Q: What is the target, and where does the binder sit?

A: It is a WGR domain-containing protein from Cyanophyceae, possibly just one domain of it. The site is mostly a face of strands, with nearby loops and a short helical stretch. The structures are models and the binding effects are estimates, none checked by experiment.

Q: The target sequence is: MGRIAYQFKLWKSAEWRRGERVYWCEVKQDLFGSWVVLRHWRGVKSGKWGMKETVCESYADAETLFEVVAKRREKRNYVRVEG

The starting design, a 79-residue minibinder, is: NEDEEILILIHILSYLIMRAKSPKIKKIILELLQEVFEENGKYKFAKKVKKEINNSDPSDYMRIFIEIKREFLKEVKKR

Modelled complex:
């Protein structure tokens, strides 16, 4: 905690929906300060949550991945409802 | 500042809820989030957590956490 600087101003997220399908993506730091892209989604029938965390070398790399995720959601006909 | 301390506590809780396997444990973590907000004077957010716990199916506890964390971060970033 004392050594780790959390740059909360740079943290961001977005949410996409397609019918009952929901997809969230966050750019943030993990507990150790490493930049990560955290993806969450909820399936239609199961109610189960999926999650994937990708550790990135930098904020710039995380933001690039976030934009890839965003474009992929748009290609799959998701509508951005937050972020 | 106080908001940054709250965010650190929420970040720790976020780590825990992602690893909690049962809805009972996820609920406990949401209740801890409510207490963090209450202890730090964030009564609007505390009431929202309480309302969502009471009105939602346990399968939604992860979504509730994600949404409330997002809303609080937005407010912190406005300042």
């Amino acid at each position: 905690m004392g050594r780790i600087a959390y740059q909360f101003k740079l943290w961001k997220s977005a949410e996409w929906r397609r019918g009952e399908r929901v997809y969230w993506c966050e750019v943030k730091q993990d507990l150790f300060g490493s930049w990560v892209v955290l993806r969450h989604w909820r399936g239609v029938k199961s109610g189960k949550w999926g999650m994937k965390e990708t550790v990135c070398e930098s904020y710039a790399d995380a933001e690039t991945l976030f934009e890839v995720v965003a474009k992929r959601r748009e290609k799959r006909n998701y509508v951005r409802v937050e972020g | 500042n106080e908001d940054e301390e709250i965010l650190i506590l929420i970040h720790i809780l976020s780590y825990l809820i992602m690893r909690a396997k049962s809805p009972k444990i996820k609920k406990i973590i949401l209740e801890l989030l409510q207490e963090v907000f209450e202890e730090n004077g964030k009564y609007k957010f505390a009431k929202k957590v309480k309302k969502e716990i009471n009105n939602s199916d346990p399968s939604d506890y992860m979504r509730i956490f994600i949404e409330i964390k997002r809303e609080f971060l937005k407010e912190v970033k406005k300042r």

The first round changes binder L to Y at position 7 and R to Q at position 63. What happens?

A: The pair is predicted to impair binding. Originally, L7 in helix 1 packs against target F8, and R63 in helix 4 against target W24 and W49. The variant has no reliable modeled placement, so contacts cannot explain the result. The starting sequence remains the working design.

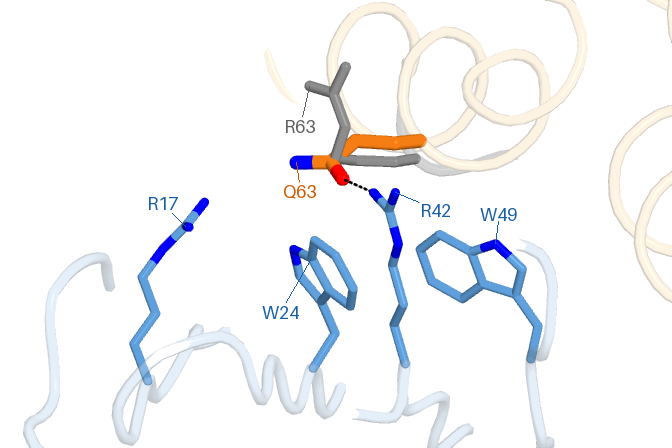
R to Q at position 63 near target W24, R42 and W49, with the old side chain gray, the new one orange and target residues blue. Only one of the repeated predictions is pictured each time, with dashes for its possible hydrogen bonds; some don't hold up in repeat predictions, and the text doesn't count them.

Q: What about R to D at position 63 with K to Q at position 69?

A: This ranks higher and becomes the working design. Binder D63 forms a salt bridge with target R42, where arginine put like charges together. Binder Q69 gives up a salt bridge to target E26 but removes a positive charge beside target K28. Less repulsion may help at either position.

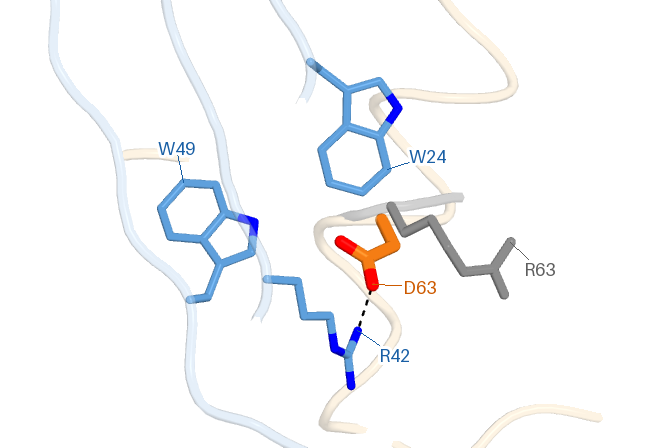
R to D at position 63, with target W24, R42 and W49.

Q: And I to V at position 8 with I to L at position 66?

A: The result is expected to be a stronger binder, and both mutations stay. Binder V8 keeps target Y6 but loses F8, while binder L66 touches target W24 as well as H40. Leucine's shape may suit that aromatic surface, though its effect is not isolated.

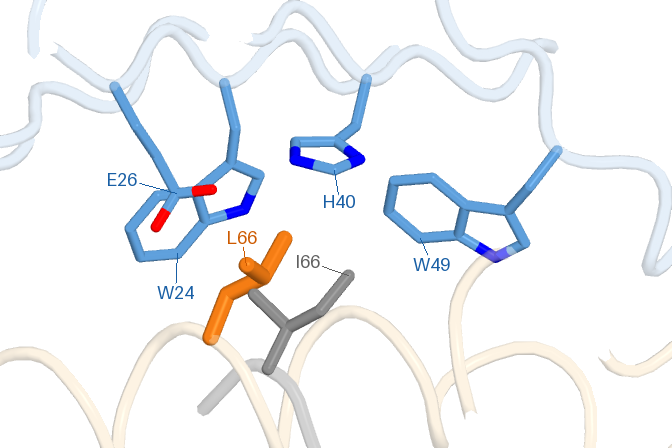
I to L at position 66, with target W24, E26, H40 and W49.

Q: How does H to Y at position 11 fare with S to A at position 59?

A: It ranks far lower and is dropped. Binder H11 nestles among target Y6, W11, K28, D30 and L31 and hydrogen-bonds to the Q29 backbone. Tyrosine, perhaps too large, loses that bond and the Y6 and W11 contacts. Binder position 59 also loses its backbone hydrogen bond to target W49.

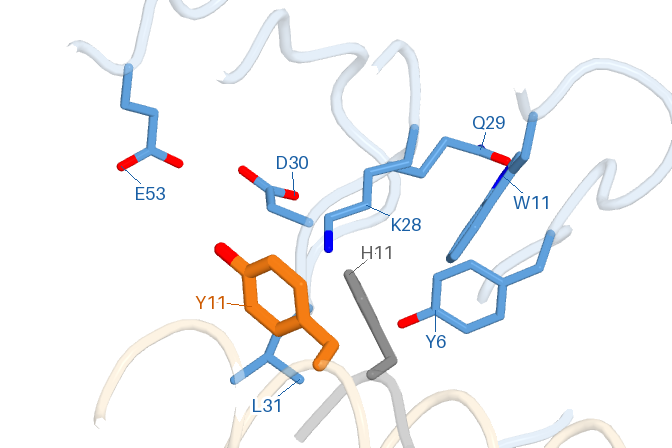
H to Y at position 11, with target Y6, W11, K28, Q29, D30 and L31.

Q: What of V to A at position 8 with R to N at position 70?

A: These are predicted to be strongly deleterious, so neither stays. Binder A8 only grazes target Y6. Binder N70 hydrogen-bonds to target S13 but gives up arginine's packing on target W24 and salt bridge with E82. Both side chains may be too short.

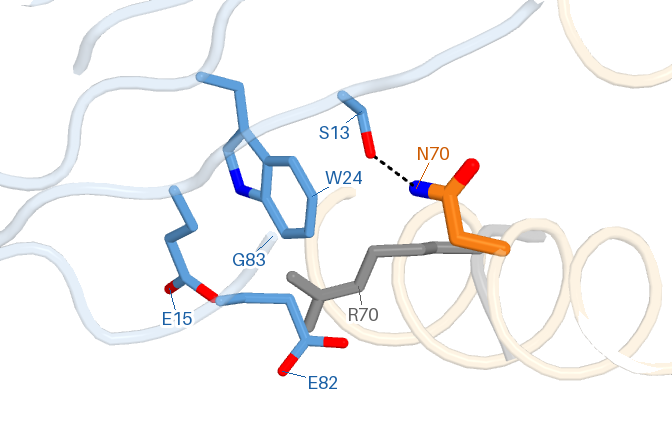
R to N at position 70, with target S13, E15, W24 and E82.

Q: Suppose L becomes F at position 7 and H becomes L at position 11?

A: That is expected to be a much weaker binder and is set aside. Binder F7 adds contact with target W11, but binder L11 cannot hydrogen-bond through its side chain to the target Q29 backbone. Tyrosine loses the same bond, suggesting that it matters.

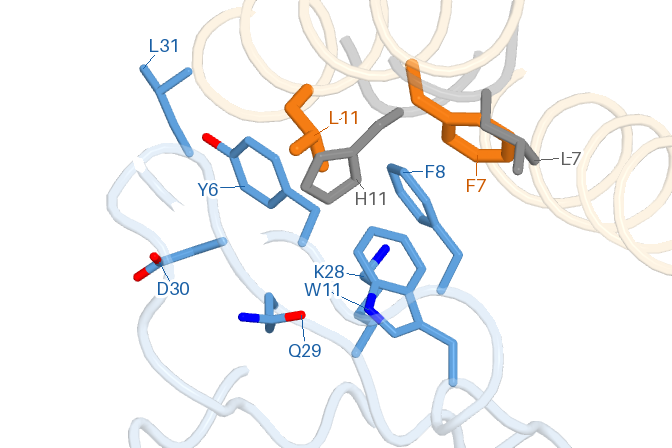
H to L at position 11 and L to F at position 7, with target Y6, F8, W11, Q29 and L31.

Q: How about Y to F at position 15 with K to R at position 77?

A: The pair ranks far lower and is discarded. Without the hydroxyl, binder F15 loses the hydrogen bond to target E53, and it no longer touches D30. Binder R77 bonds to the target backbone at F8 and W11 but loses lysine's packing and bonds with K9. Either loss could be responsible.

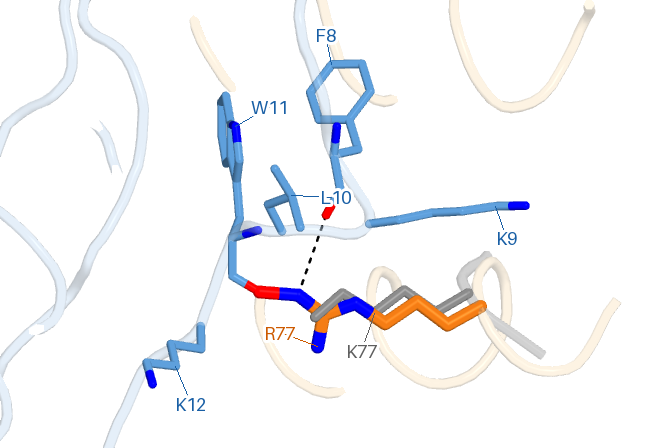
K to R at position 77, with target F8, K9 and W11.

Q: And D to E at position 60 with L to M at position 66?

A: They are predicted to impair binding and are not kept. Binder M66 adds contact with target E26, but binder E60 loses aspartate's salt bridge to target R42. Binder Y15 also loses its bond to target E53, so the cause is unclear.

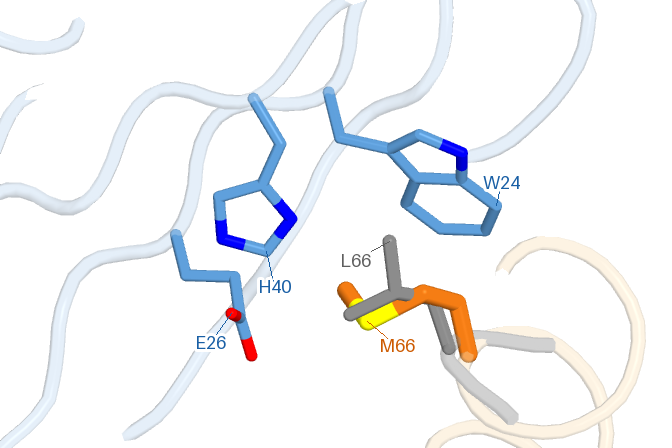
L to M at position 66, with target W24, E26 and H40.

Q: What if Y to F at position 15 comes with M to V at position 62?

A: This ranks far below the working design, which stands. Binder F15 again keeps only target L31, and the shorter binder V62 loses methionine's contact with target W49. The repeated result suggests that the tyrosine hydroxyl matters, though it is never removed alone.

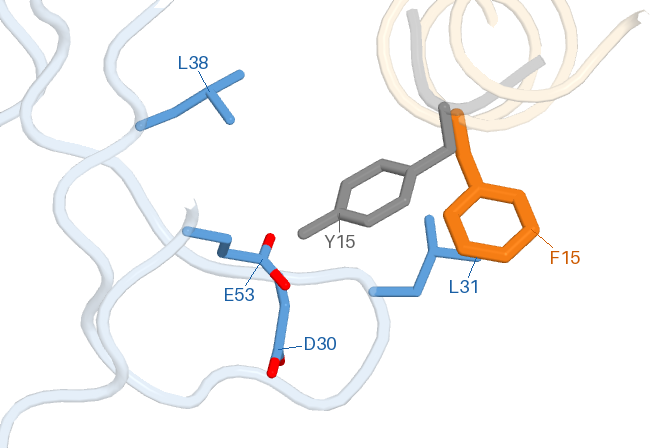
Y to F at position 15, with target D30, L31, L38 and E53.

Q: What comes of M to Y at position 18 with L to R at position 73?

A: The combination is predicted to be highly deleterious and is dropped. Binder Y18 hydrogen-bonds to target E26 and trades H40 for M51. Binder R73 forms a salt bridge with target E26 but loses F8 and sits near the positive K28. The new polar bonds may not repay the disturbed packing.

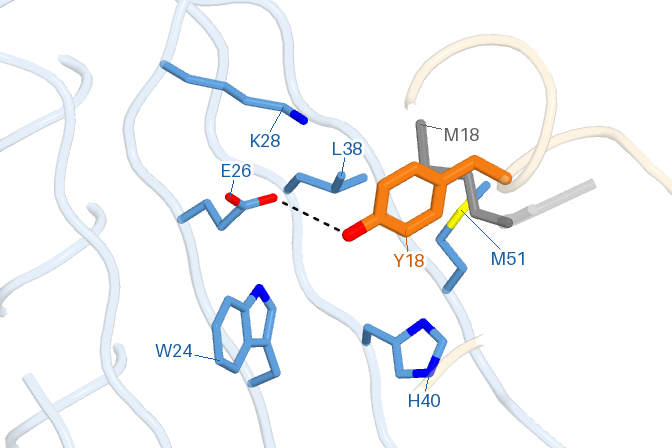
M to Y at position 18, with target E26, L38, H40 and M51.

Q: And S to N at position 59 with R to Q at position 79?

A: A weaker binder is expected, so both are left out. Binder N59, like alanine, loses the backbone hydrogen bond to target W49, so serine may position this part of helix 4 better. Binder position 79, in a loop, only brushes target K9 either way.

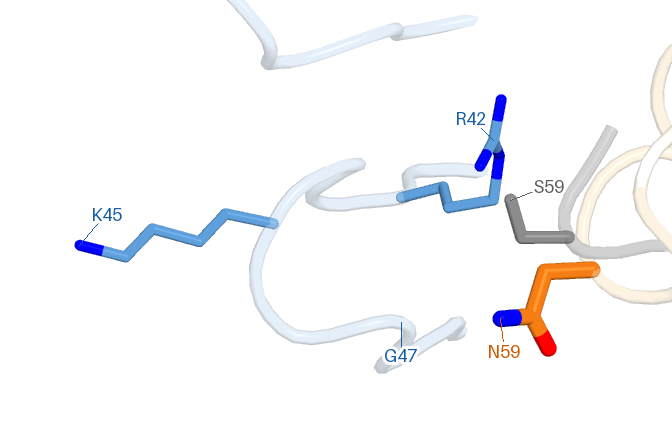
S to N at position 59, with target R42, K45 and G47.

Q: What about N to S at position 1 with M to S at position 18?

A: This is predicted to improve binding, and both carry forward. Binder position 1 has no lasting target contact either way. Binder S18 gives up methionine's packing on target L38 and H40, but binder R19 now meets target M51 and E53, and binder M62 meets target H40. A small residue may let its neighbors settle closer, although the E53 salt bridge also appears in lower-ranked variants.

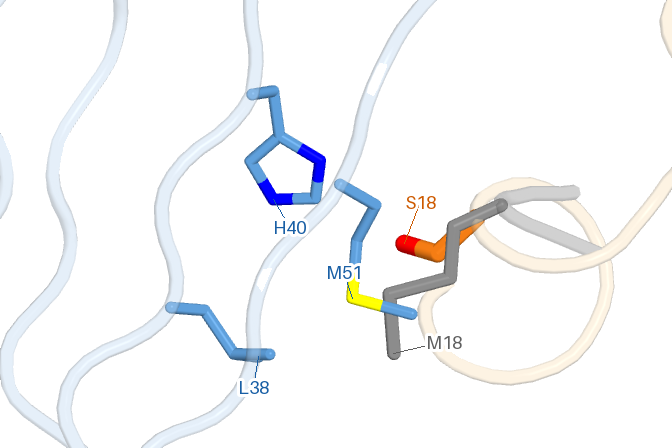
M to S at position 18, with target L38, H40 and M51.

Q: What does E to R at position 67 do alone?

A: It is predicted to be beneficial and joins the working design. Binder E67 pairs with target R17 but lies near the negative E15. Arginine reverses this, pairing with E15 near the positive R17, and still packs on target W24. Pairing with E15 seems the better trade.

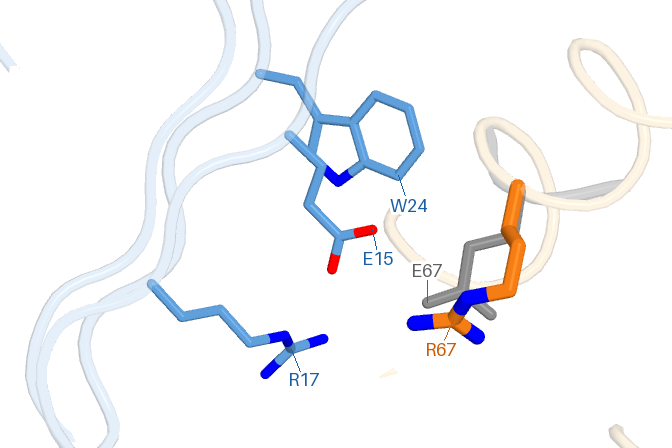
E to R at position 67, with target E15, R17 and W24.

Q: And L to I at position 73?

A: It ranks far lower, so leucine stays. Binder L73 packs against target W11, which isoleucine scarcely reaches, and binder Q69 loses its hydrogen bond to target E26. The two side chains are equal in size, so branching closer to the backbone probably spoils the fit.

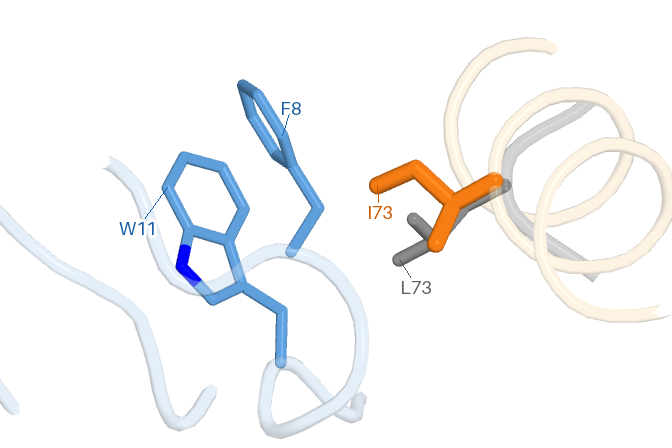
L to I at position 73, with target F8 and W11.

Q: How does H to N at position 11 fare with D to L at position 63?

A: The pair is predicted to improve binding and is kept. Binder N11 touches fewer residues but preserves the bond to the target Q29 backbone and adds one to K28. Binder L63 gives up a salt bridge to target R17 and a hydrogen bond to W24, but packs on both W24 and W49 and removes a negative charge near E15. Either mutation could supply the gain.

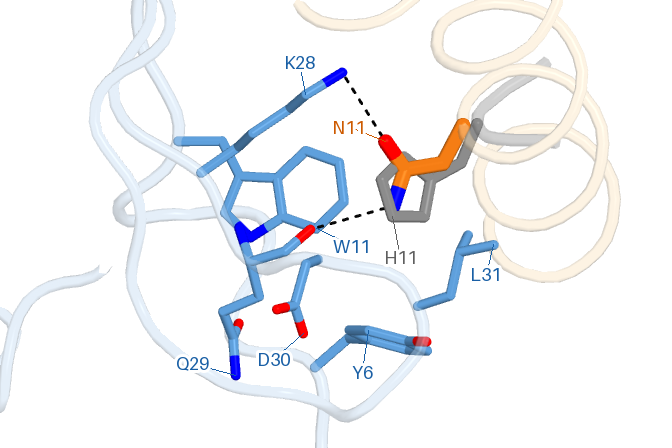
H to N at position 11, with target W11, K28, Q29 and L31.

Q: What about D to E at position 60 with Q to N at position 69?

A: These are predicted to be roughly neutral, and the working design stands. This time binder E60 keeps the salt bridge to target R42. Binder N69 loses its bond to target E26, and binder Y15 its bond to target E53, while binder S18 gains one to target H40. The contacts do not clearly explain why so little changes.

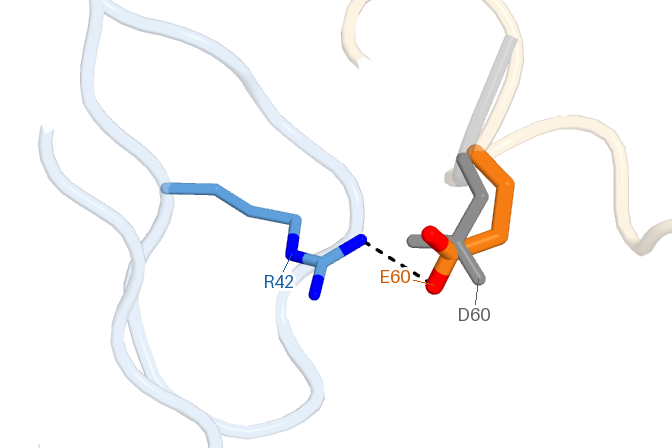
D to E at position 60, with target R42.

Q: Which design is best overall?

A: The one that adds N11 and L63, which also carries S1, V8, S18, L66, R67 and Q69. It is expected to be a much stronger binder than the start, and its interface is modeled with confidence.

Its sequence is: SEDEEILVLINILSYLISRAKSPKIKKIILELLQEVFEENGKYKFAKKVKKEINNSDPSDYMLIFLRIQREFLKEVKKR

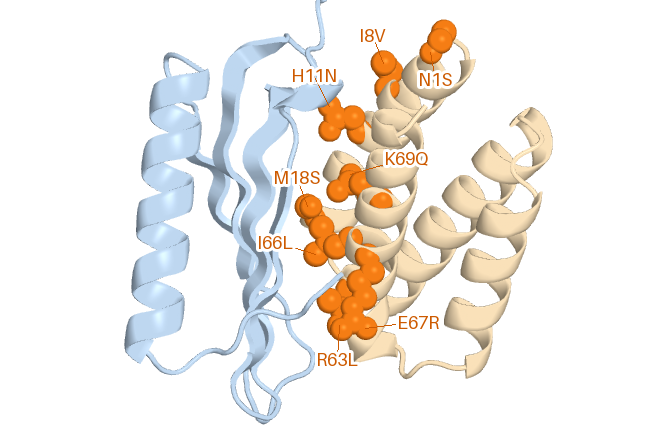
The final complex, with the target pale blue, the binder pale orange and side chains that differ from the start as orange spheres.

Q: What does this target want from a binder?

A: On binder helix 1, the predictions favor aliphatic residues at 7 and 8 against target F8 and Y6, and a compact hydrogen-bond donor at 11 for the target Q29 backbone. They also favor tyrosine at 15 by target L31 and E53, and a small residue at 18.

On binder helix 4, they favor methionine at 62 and leucines at 63 and 66 over target W49, W24 and H40, and leucine at 73 against target W11. Around these, they favor binder S59 and K77 bonding to the target, an acid at 60 for target R42, and arginines at 67 and 70 for target E15.

The clearest thing to avoid is isoleucine at binder position 73. With less certainty, since these mutations come in pairs, the predictions also disfavor tyrosine or leucine at 11, phenylalanine at 15, tyrosine at 18, and shorter side chains at 62 and 70.